# Side-chain swaps in a minibinder against a YbgC/FadM thioesterase

An exposed strand offers backbone hydrogen bonds, but here it lies among greasy patches, aromatic rings and charges of both signs. A binder must accommodate this mixture on one surface, compensating for the water it strips from polar groups. The target is a YbgC/FadM family acyl-CoA thioesterase from Alphaproteobacteria, and the binder has 70 residues.

Target sequence: MATSDLPLPASGVLRDGTHLLPIRVYYEDTDAGGIVYHATYLRFAERARTEMLRAIGVDLIRLRDDHGLVFVVRRGEVDYQRAARLDDMLMVQSDLVELGGATATIAQVIRRLTPAQDLGEELVTFRAHVACMQTSGRAGRLPPDVRARMKTLVKTSHSTTPSRSK

Starting binder: GRPYYEVELKFVLKLPNSDSDELHYASFKARPYPEFAGQVESFADGVADELYNRYGFEVLKLTKRIRLRR

Predicted complex (target, then binder):
Amino acid sequence: MATSDLPLPASGVLRDGTHLLPIRVYYEDTDAGGIVYHATYLRFAERARTEMLRAIGVDLIRLRDDHGLVFVVRRGEVDYQRAARLDDMLMVQSDLVELGGATATIAQVIRRLTPAQDLGEELVTFRAHVACMQTSGRAGRLPPDVRARMKTLVKTSHSTTPSRSK
Amino acid sequence: GRPYYEVELKFVLKLPNSDSDELHYASFKARPYPEFAGQVESFADGVADELYNRYGFEVLKLTKRIRLRR
Repeated sequence: MATSDLPLPASGVLRDGTHLLPIRVYYEDTDAGGIVYHATYLRFAERARTEMLRAIGVDLIRLRDDHGLVFVVRRGEVDYQRAARLDDMLMVQSDLVELGGATATIAQVIRRLTPAQDLGEELVTFRAHVACMQTSGRAGRLPPDVRARMKTLVKTSHSTTPSRSK
Repeated sequence: GRPYYEVELKFVLKLPNSDSDELHYASFKARPYPEFAGQVESFADGVADELYNRYGFEVLKLTKRIRLRR
């Protein structure tokens, strides 16, 4: 019996510790002037963070349901350099650049793809400082296995902590 | 250099179903497109929606500040 060949949602790829998620801009993403709303890029960035974590086996639904934990953006920094437009193809590049016991910093760059489907113009940069919180409202901590998986992505961790064992 | 706007937002948040009166704080800083017309309210509302309201957090207070930088 042949297996299904149904198309599935794109999850992007993890390449050398950087996660890459393609996004196409639709009418729903744009204002009357034909450019993407400032806040819509936060949605693209959130998708990319979700897929980056999925790529290392961290499932946000299981984190919520089995551990009572969610991530919240405690601090965000965004630089909007150029607008994306209807039908642009974008690439969200995501890197985990800091990781603590309850926190993470994720650096993201959104680029337009060229017609040849190469990385092109940098449009938006985002730095997300997230904290792990209990759904009950108390502070949370990353479960050890989740933190260990996330540690494998850290690009700039040169600390003396023993958490480099993988 | 070319002047640009810097938008700073500060949030006071309450998590859903909290058994504590403890408040949580968050901040967001942005340099909007060069063509930004100063529509801070719609931008701030969008940030609150995408980062907090969508996830059931209650935004109790939102402070907005716009600065023109050189």

All structures and binding effects here are computed, and only experiments could confirm them.

The starting binder pairs its second strand with target residues Arg74 to Tyr80 and lays its helix against target His38, Leu42 and Arg43. Each mutant is compared with the working design, the best binder so far. Residues belong to the binder unless marked as the target's.

## Phe36 to Pro

Predicted affinity decreases with this swap. Phe36 only grazes target His38, and proline makes no lasting contact. Proline lacks a backbone amide hydrogen and may disturb the helix, further along which Glu50 loses target Leu42.

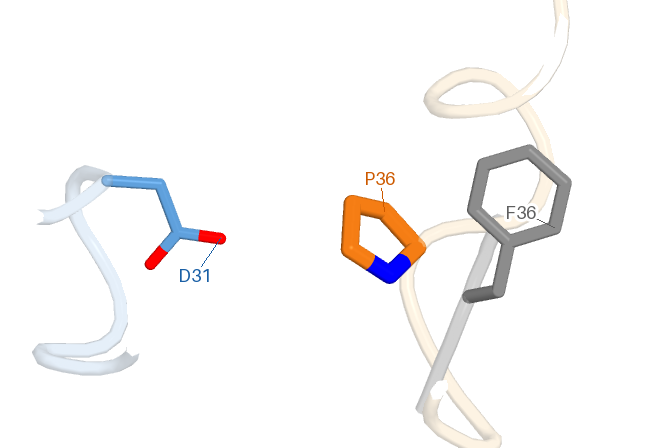
Phe36 to Pro near target Asp31, with the old side chain overlaid in gray, the new one in orange and the target in blue. These views use one predicted model apiece and draw its polar contacts as dashes; some don't hold up in repeat predictions, and the text doesn't count them.

## Tyr25 to Leu, Phe43 to Pro, Gly46 to Thr, Leu51 to Phe

The modelled interaction gets much weaker. Position 25 loses its backbone hydrogen bond to target Arg74, while helix positions 43 and 51 lose target Tyr80 and Leu42, respectively. A proline within the helix is a plausible cause, though it is not tested alone.

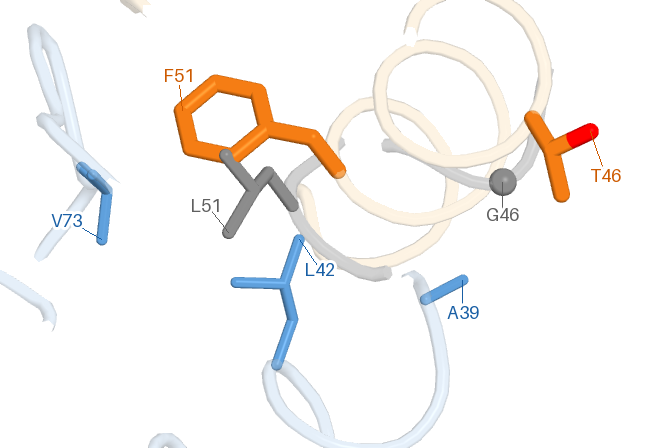
Leu51 to Phe and Gly46 to Thr, with target Ala39, Leu42 and Val73.

## Ala30 to Gln

Glutamine here is predicted to weaken binding. The strand's small alanine just brushes target Val78 and Tyr80, whereas glutamine packs against that tyrosine and hydrogen-bonds to target His38. Glu50 loses target Leu42, but the contacts do not clearly explain the decline.

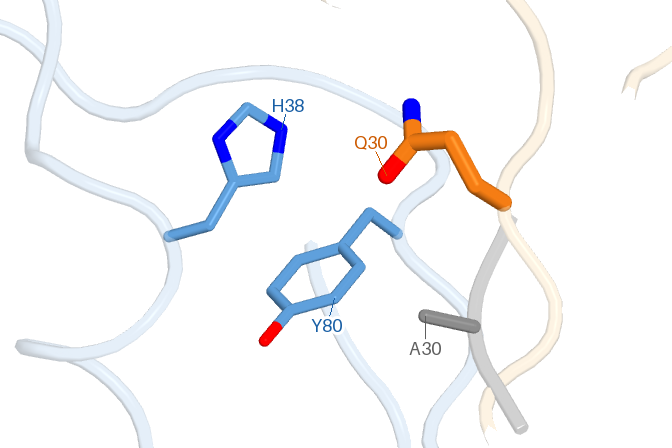
Ala30 to Gln, overlaid beside target His38 and Tyr80.

## Leu15 to Ile, Ala26 to Glu, Phe28 to Arg, Phe36 to Leu

This set is predicted to be very damaging, and the mutant cannot be placed reliably. Phe28 had rested on target Leu42, Gly76, Val78 and Phe126, a nonpolar patch probably ill suited to charged arginine.

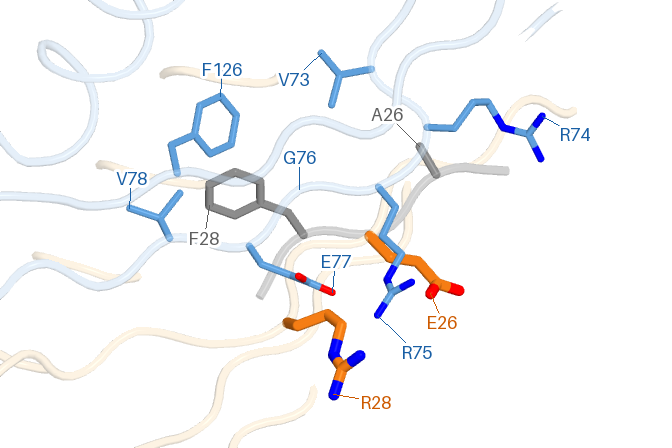
Phe28 to Arg and Ala26 to Glu, laid onto the earlier pose beside target Arg74, Val78 and Phe126.

## Leu15 to Tyr, Tyr33 to Trp, Phe43 to Gln, Glu50 to Asp

Predicted affinity is far lower. Trp33 keeps broad contact in its loop, but Tyr15 loses target Met133 and Gln43 loses target Tyr80. The shorter Asp50 retains the salt bridge to target Arg43 while giving up target Ala39 and Leu42. The lost packing may outweigh anything tryptophan adds.

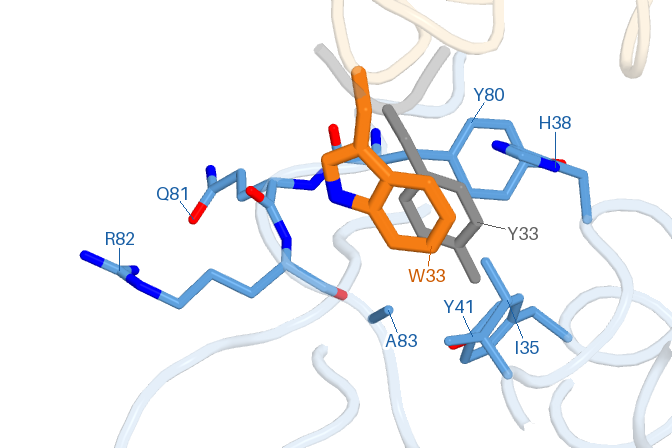
Tyr33 to Trp, with target His38, Tyr41 and Tyr80 through Ala83.

## Tyr33 to Met

With methionine, the modelled interaction gets weaker. Tyr33 hydrogen-bonds to target His38 through its backbone, and both packs against and hydrogen-bonds to target Tyr41. Those links disappear and the binder shifts, suggesting that a flexible chain replaces this polar ring poorly.

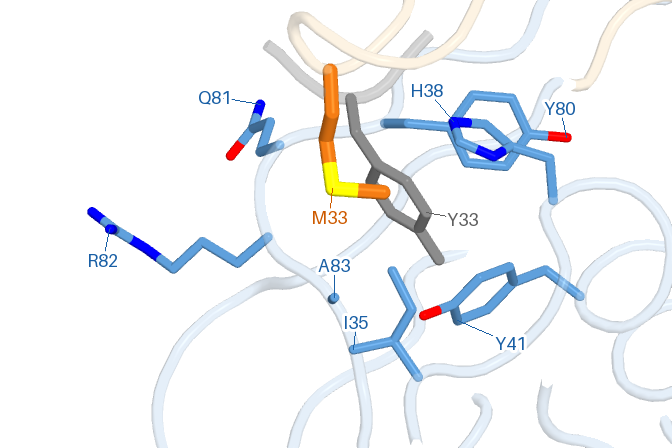
Tyr33 to Met among target His38, Tyr41 and Tyr80.

## Phe28 to Ser, Lys29 to Arg, Pro32 to Lys, Glu50 to Trp

Together these swaps decrease predicted affinity. Arg29 preserves strand pairing, and position 32 moves from target His38 to Tyr80. Ser28 leaves the nonpolar patch uncovered, while Trp50 trades the salt bridge with target Arg43 for a hydrogen bond to target Glu46. Either loss could matter.

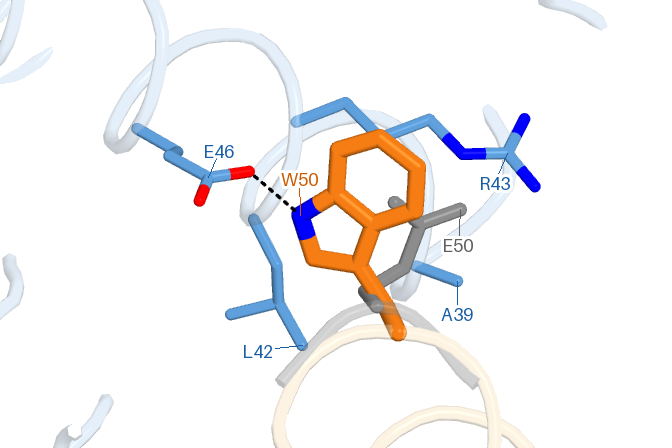
Glu50 to Trp, with target Leu42, Arg43 and Glu46.

## Leu15 to Met

Methionine is predicted to be tolerated, with no clear gain, so leucine stays. This first-strand position keeps target Gly137 and exchanges target Met133 for Thr135, apparently an even trade between similarly sized nonpolar side chains.

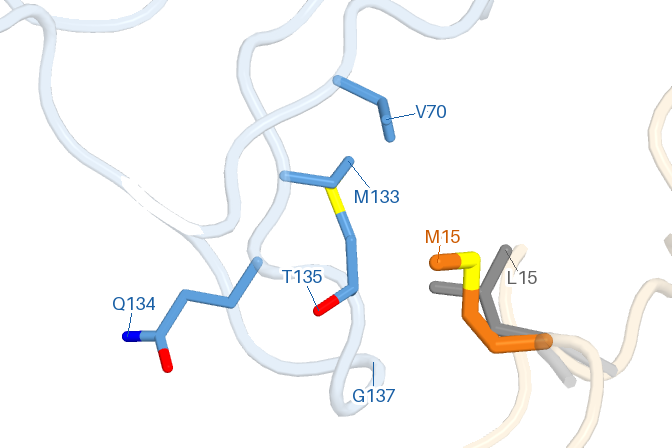
Leu15 to Met near target Met133, Thr135 and Gly137.

## Lys29 to Phe

Predicted affinity is essentially unchanged, and the swap is not kept. Both residues hydrogen-bond to target Gly76 and Val78 through the backbone, which probably explains why such different side chains serve equally.

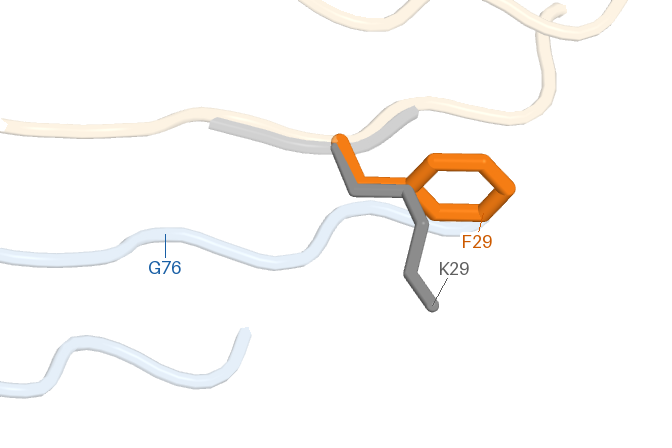
Lys29 to Phe beside target Gly76.

## Ala30 to Asp, Arg31 to Val, Tyr33 to His, Glu50 to Lys

Predicted affinity decreases sharply, and no dependable complex emerges. The swaps remove the charges that paired Arg31 with target Asp79 and Glu50 with target Arg43. Lys50 might also repel that arginine.

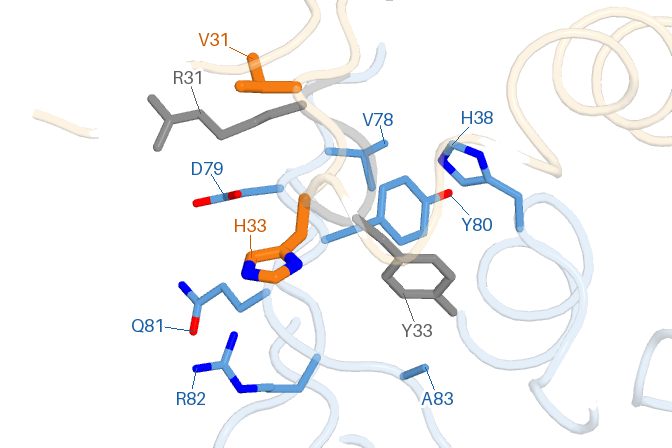
Tyr33 to His and Arg31 to Val, with target His38, Asp79 and Tyr80.

## Tyr52 to Met

This helix swap is predicted to weaken binding. Tyrosine lies against target Val72 and hydrogen-bonds to the backbone of target Val73. Methionine does neither, so the ring and its hydroxyl appear useful here.

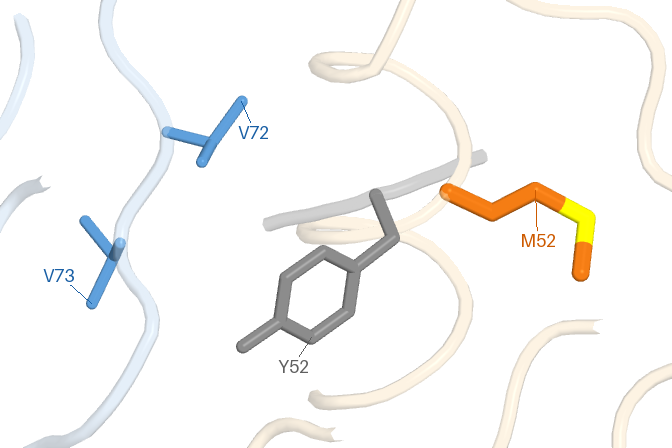
Tyr52 to Met near target Val72 and Val73.

## Pro16 to Ile, Tyr25 to Arg, Lys29 to Val, Asn53 to Lys

Predicted affinity increases, and all four swaps enter the working design. None adds a direct contact: Ile16 and Lys53 have no steady partner, Arg25 loses the backbone bond to target Arg74, and Val29 pairs as before.

The gains lie elsewhere. Tyr33 pairs its backbone with target Tyr80, and Glu35 forms a hydrogen bond to target Ala83 and a salt bridge to target Arg85. Valine favors strands and might steady this one, but no swap can be credited individually.

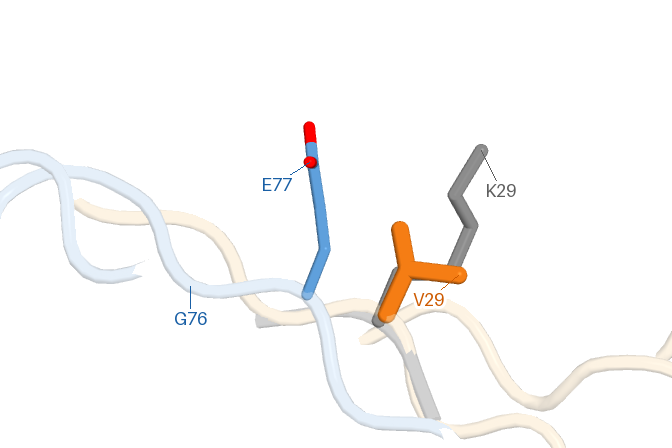
Lys29 to Val beside target Gly76 and Glu77.

## Leu15 to Arg, Arg31 to Gln, Phe43 to Glu, Leu51 to Lys

Against the new working design, predicted affinity is much lower, and the binder's placement is uncertain. Charges replace three nonpolar residues, including Phe43 on target His38 and Tyr80, and Leu51 on target Val73. Burying charge there is probably costly, and neutral Gln31 cannot form a salt bridge with target Asp79.

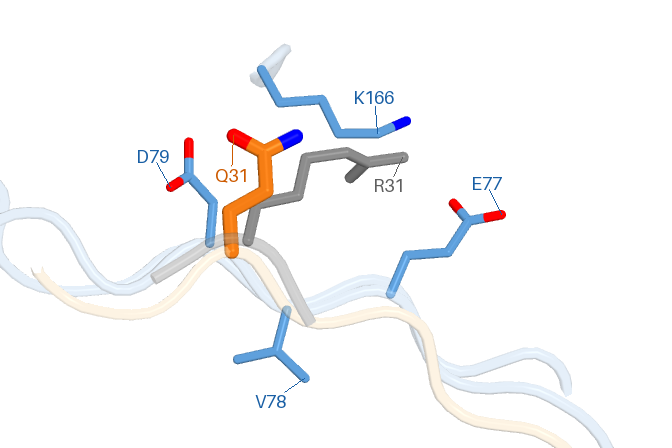
Arg31 to Gln, with target Glu77, Val78 and Asp79.

## Phe57 to Val

The modelled interaction stays about as strong, and Phe57 is retained. Valine gives up this third-strand position's packing against target Val72 and Met133. New contacts made by Leu15 and Glu35 may compensate.

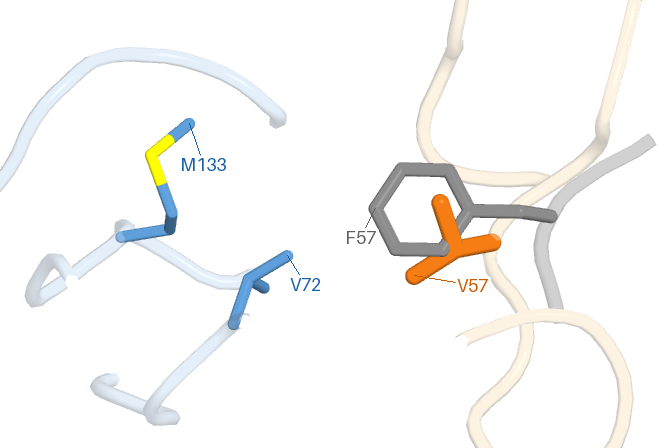
Phe57 to Val near target Val72 and Met133.

## Arg31 to Glu, Tyr52 to Val, Arg54 to Asp, Tyr55 to Arg

The combination is predicted to weaken binding greatly. Glu31 keeps its backbone pairing but now faces target Asp79 with a like charge, while Val52 loses target Val72 and Val73. Removing Arg54 from beside target Arg43 and bridging Arg55 to target Glu46 apparently cannot make up the difference.

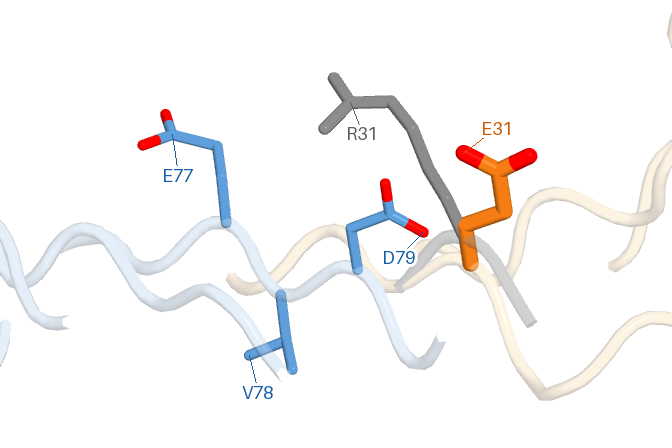
Arg31 to Glu beside target Glu77, Val78 and Asp79.

## Ser18 to Asp, Phe36 to Met, Glu50 to Gln, Phe57 to Lys

A large decrease in predicted affinity follows, and the binder shifts. In the working design, Phe36 now sits among target Tyr41, Tyr80, Arg82 and Ala83; methionine reaches only target His38. Asp18 loses a hydrogen bond to target Ser136, Gln50 loses the salt bridge, and Lys57 disengages, so the cost may be shared.

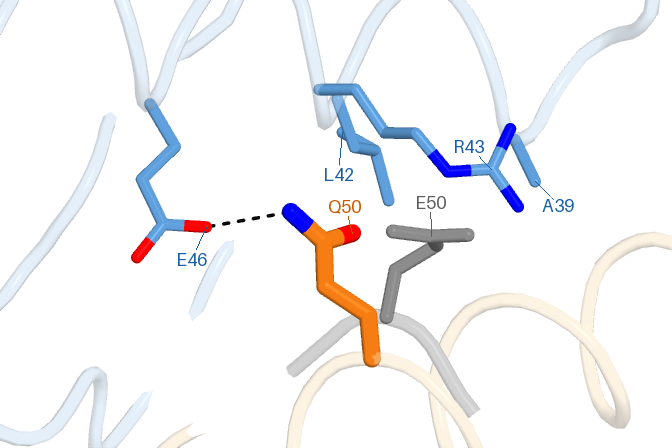
Glu50 to Gln, with target Ala39, Leu42 and Arg43.

## Phe36 to Leu, Phe43 to Leu, Leu51 to Met, Phe57 to Ile

Predicted affinity is lower for this mutant. Leu43 keeps its partners and Met51 adds target Leu42, but Ile57 loses target Met133, and Leu36 exchanges the ring's broad packing for target His38 alone. Every position remains nonpolar, suggesting that shape matters too.

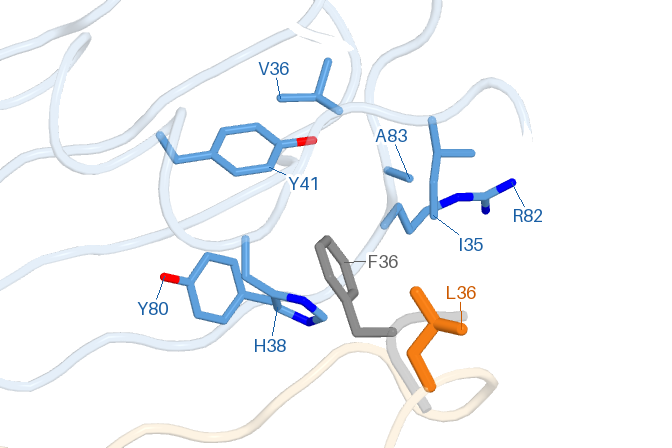
Phe36 to Leu among target His38, Tyr41 and Tyr80.

## Pro32 to Phe

Phenylalanine is predicted to strengthen binding and joins the working design. At the end of the pairing strand, proline only skims target Tyr80, whereas the new ring packs against target His38 and Tyr80. Covering these rings plausibly outweighs losses elsewhere, including Phe28's contacts with target Val78 and Phe126.

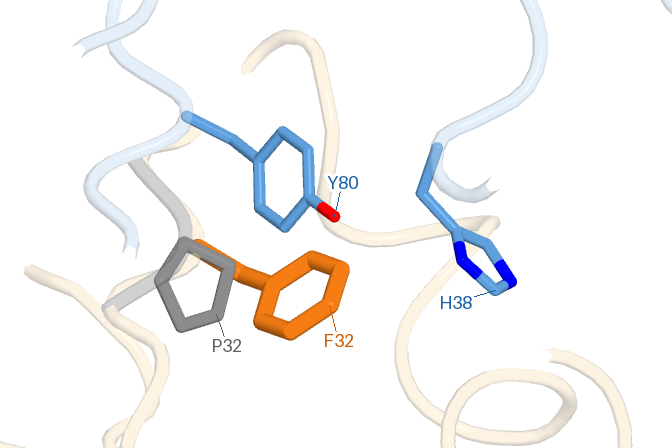
Pro32 to Phe with target His38 and Tyr80.

## The resulting design

The best design carries Pro16 to Ile, Tyr25 to Arg, Lys29 to Val, Pro32 to Phe and Asn53 to Lys. Its predicted affinity is far higher than the starting binder's, and its interface is modelled with confidence.

Final binder: GRPYYEVELKFVLKLINSDSDELHRASFVARFYPEFAGQVESFADGVADELYKRYGFEVLKLTKRIRLRR

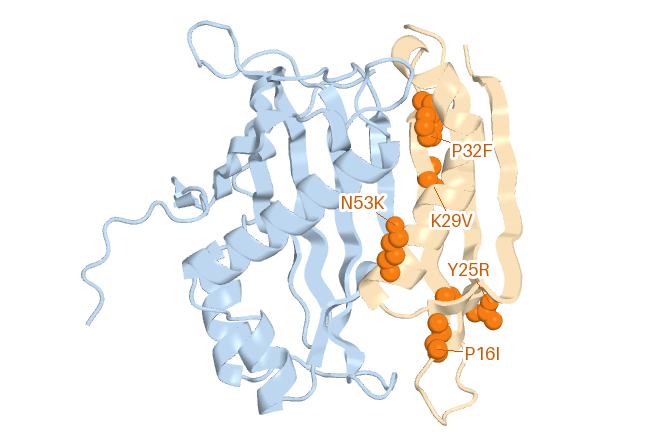
The final complex, with the target pale blue, the binder pale orange and the changed side chains as orange spheres.

## What this target wants

The predictions favor a binder whose backbone at positions 27, 29, 31 and 33 pairs with the target strand from Arg74 to Tyr80. Position 29 accepts varied side chains, while positions 15 and 57, off that strand, each tolerate another nonpolar residue.

Around target His38, Tyr41 and Tyr80, they favor aromatic residues. Single swaps support Phe32 and Tyr33, whereas the case for Phe36 and Phe43 rests mainly on combined mutants. Such mutants also suggest keeping a large nonpolar residue at 28, a positive charge at 31 facing target Asp79, and a negative charge at 50 facing target Arg43. Target Val72 and Val73 appear to suit a tyrosine, supplied initially by Tyr52 and in the final model by Tyr55.

The models argue against proline in the helix, glutamine in place of the small Ala30, charges on nonpolar patches, and breaking either of those salt bridges.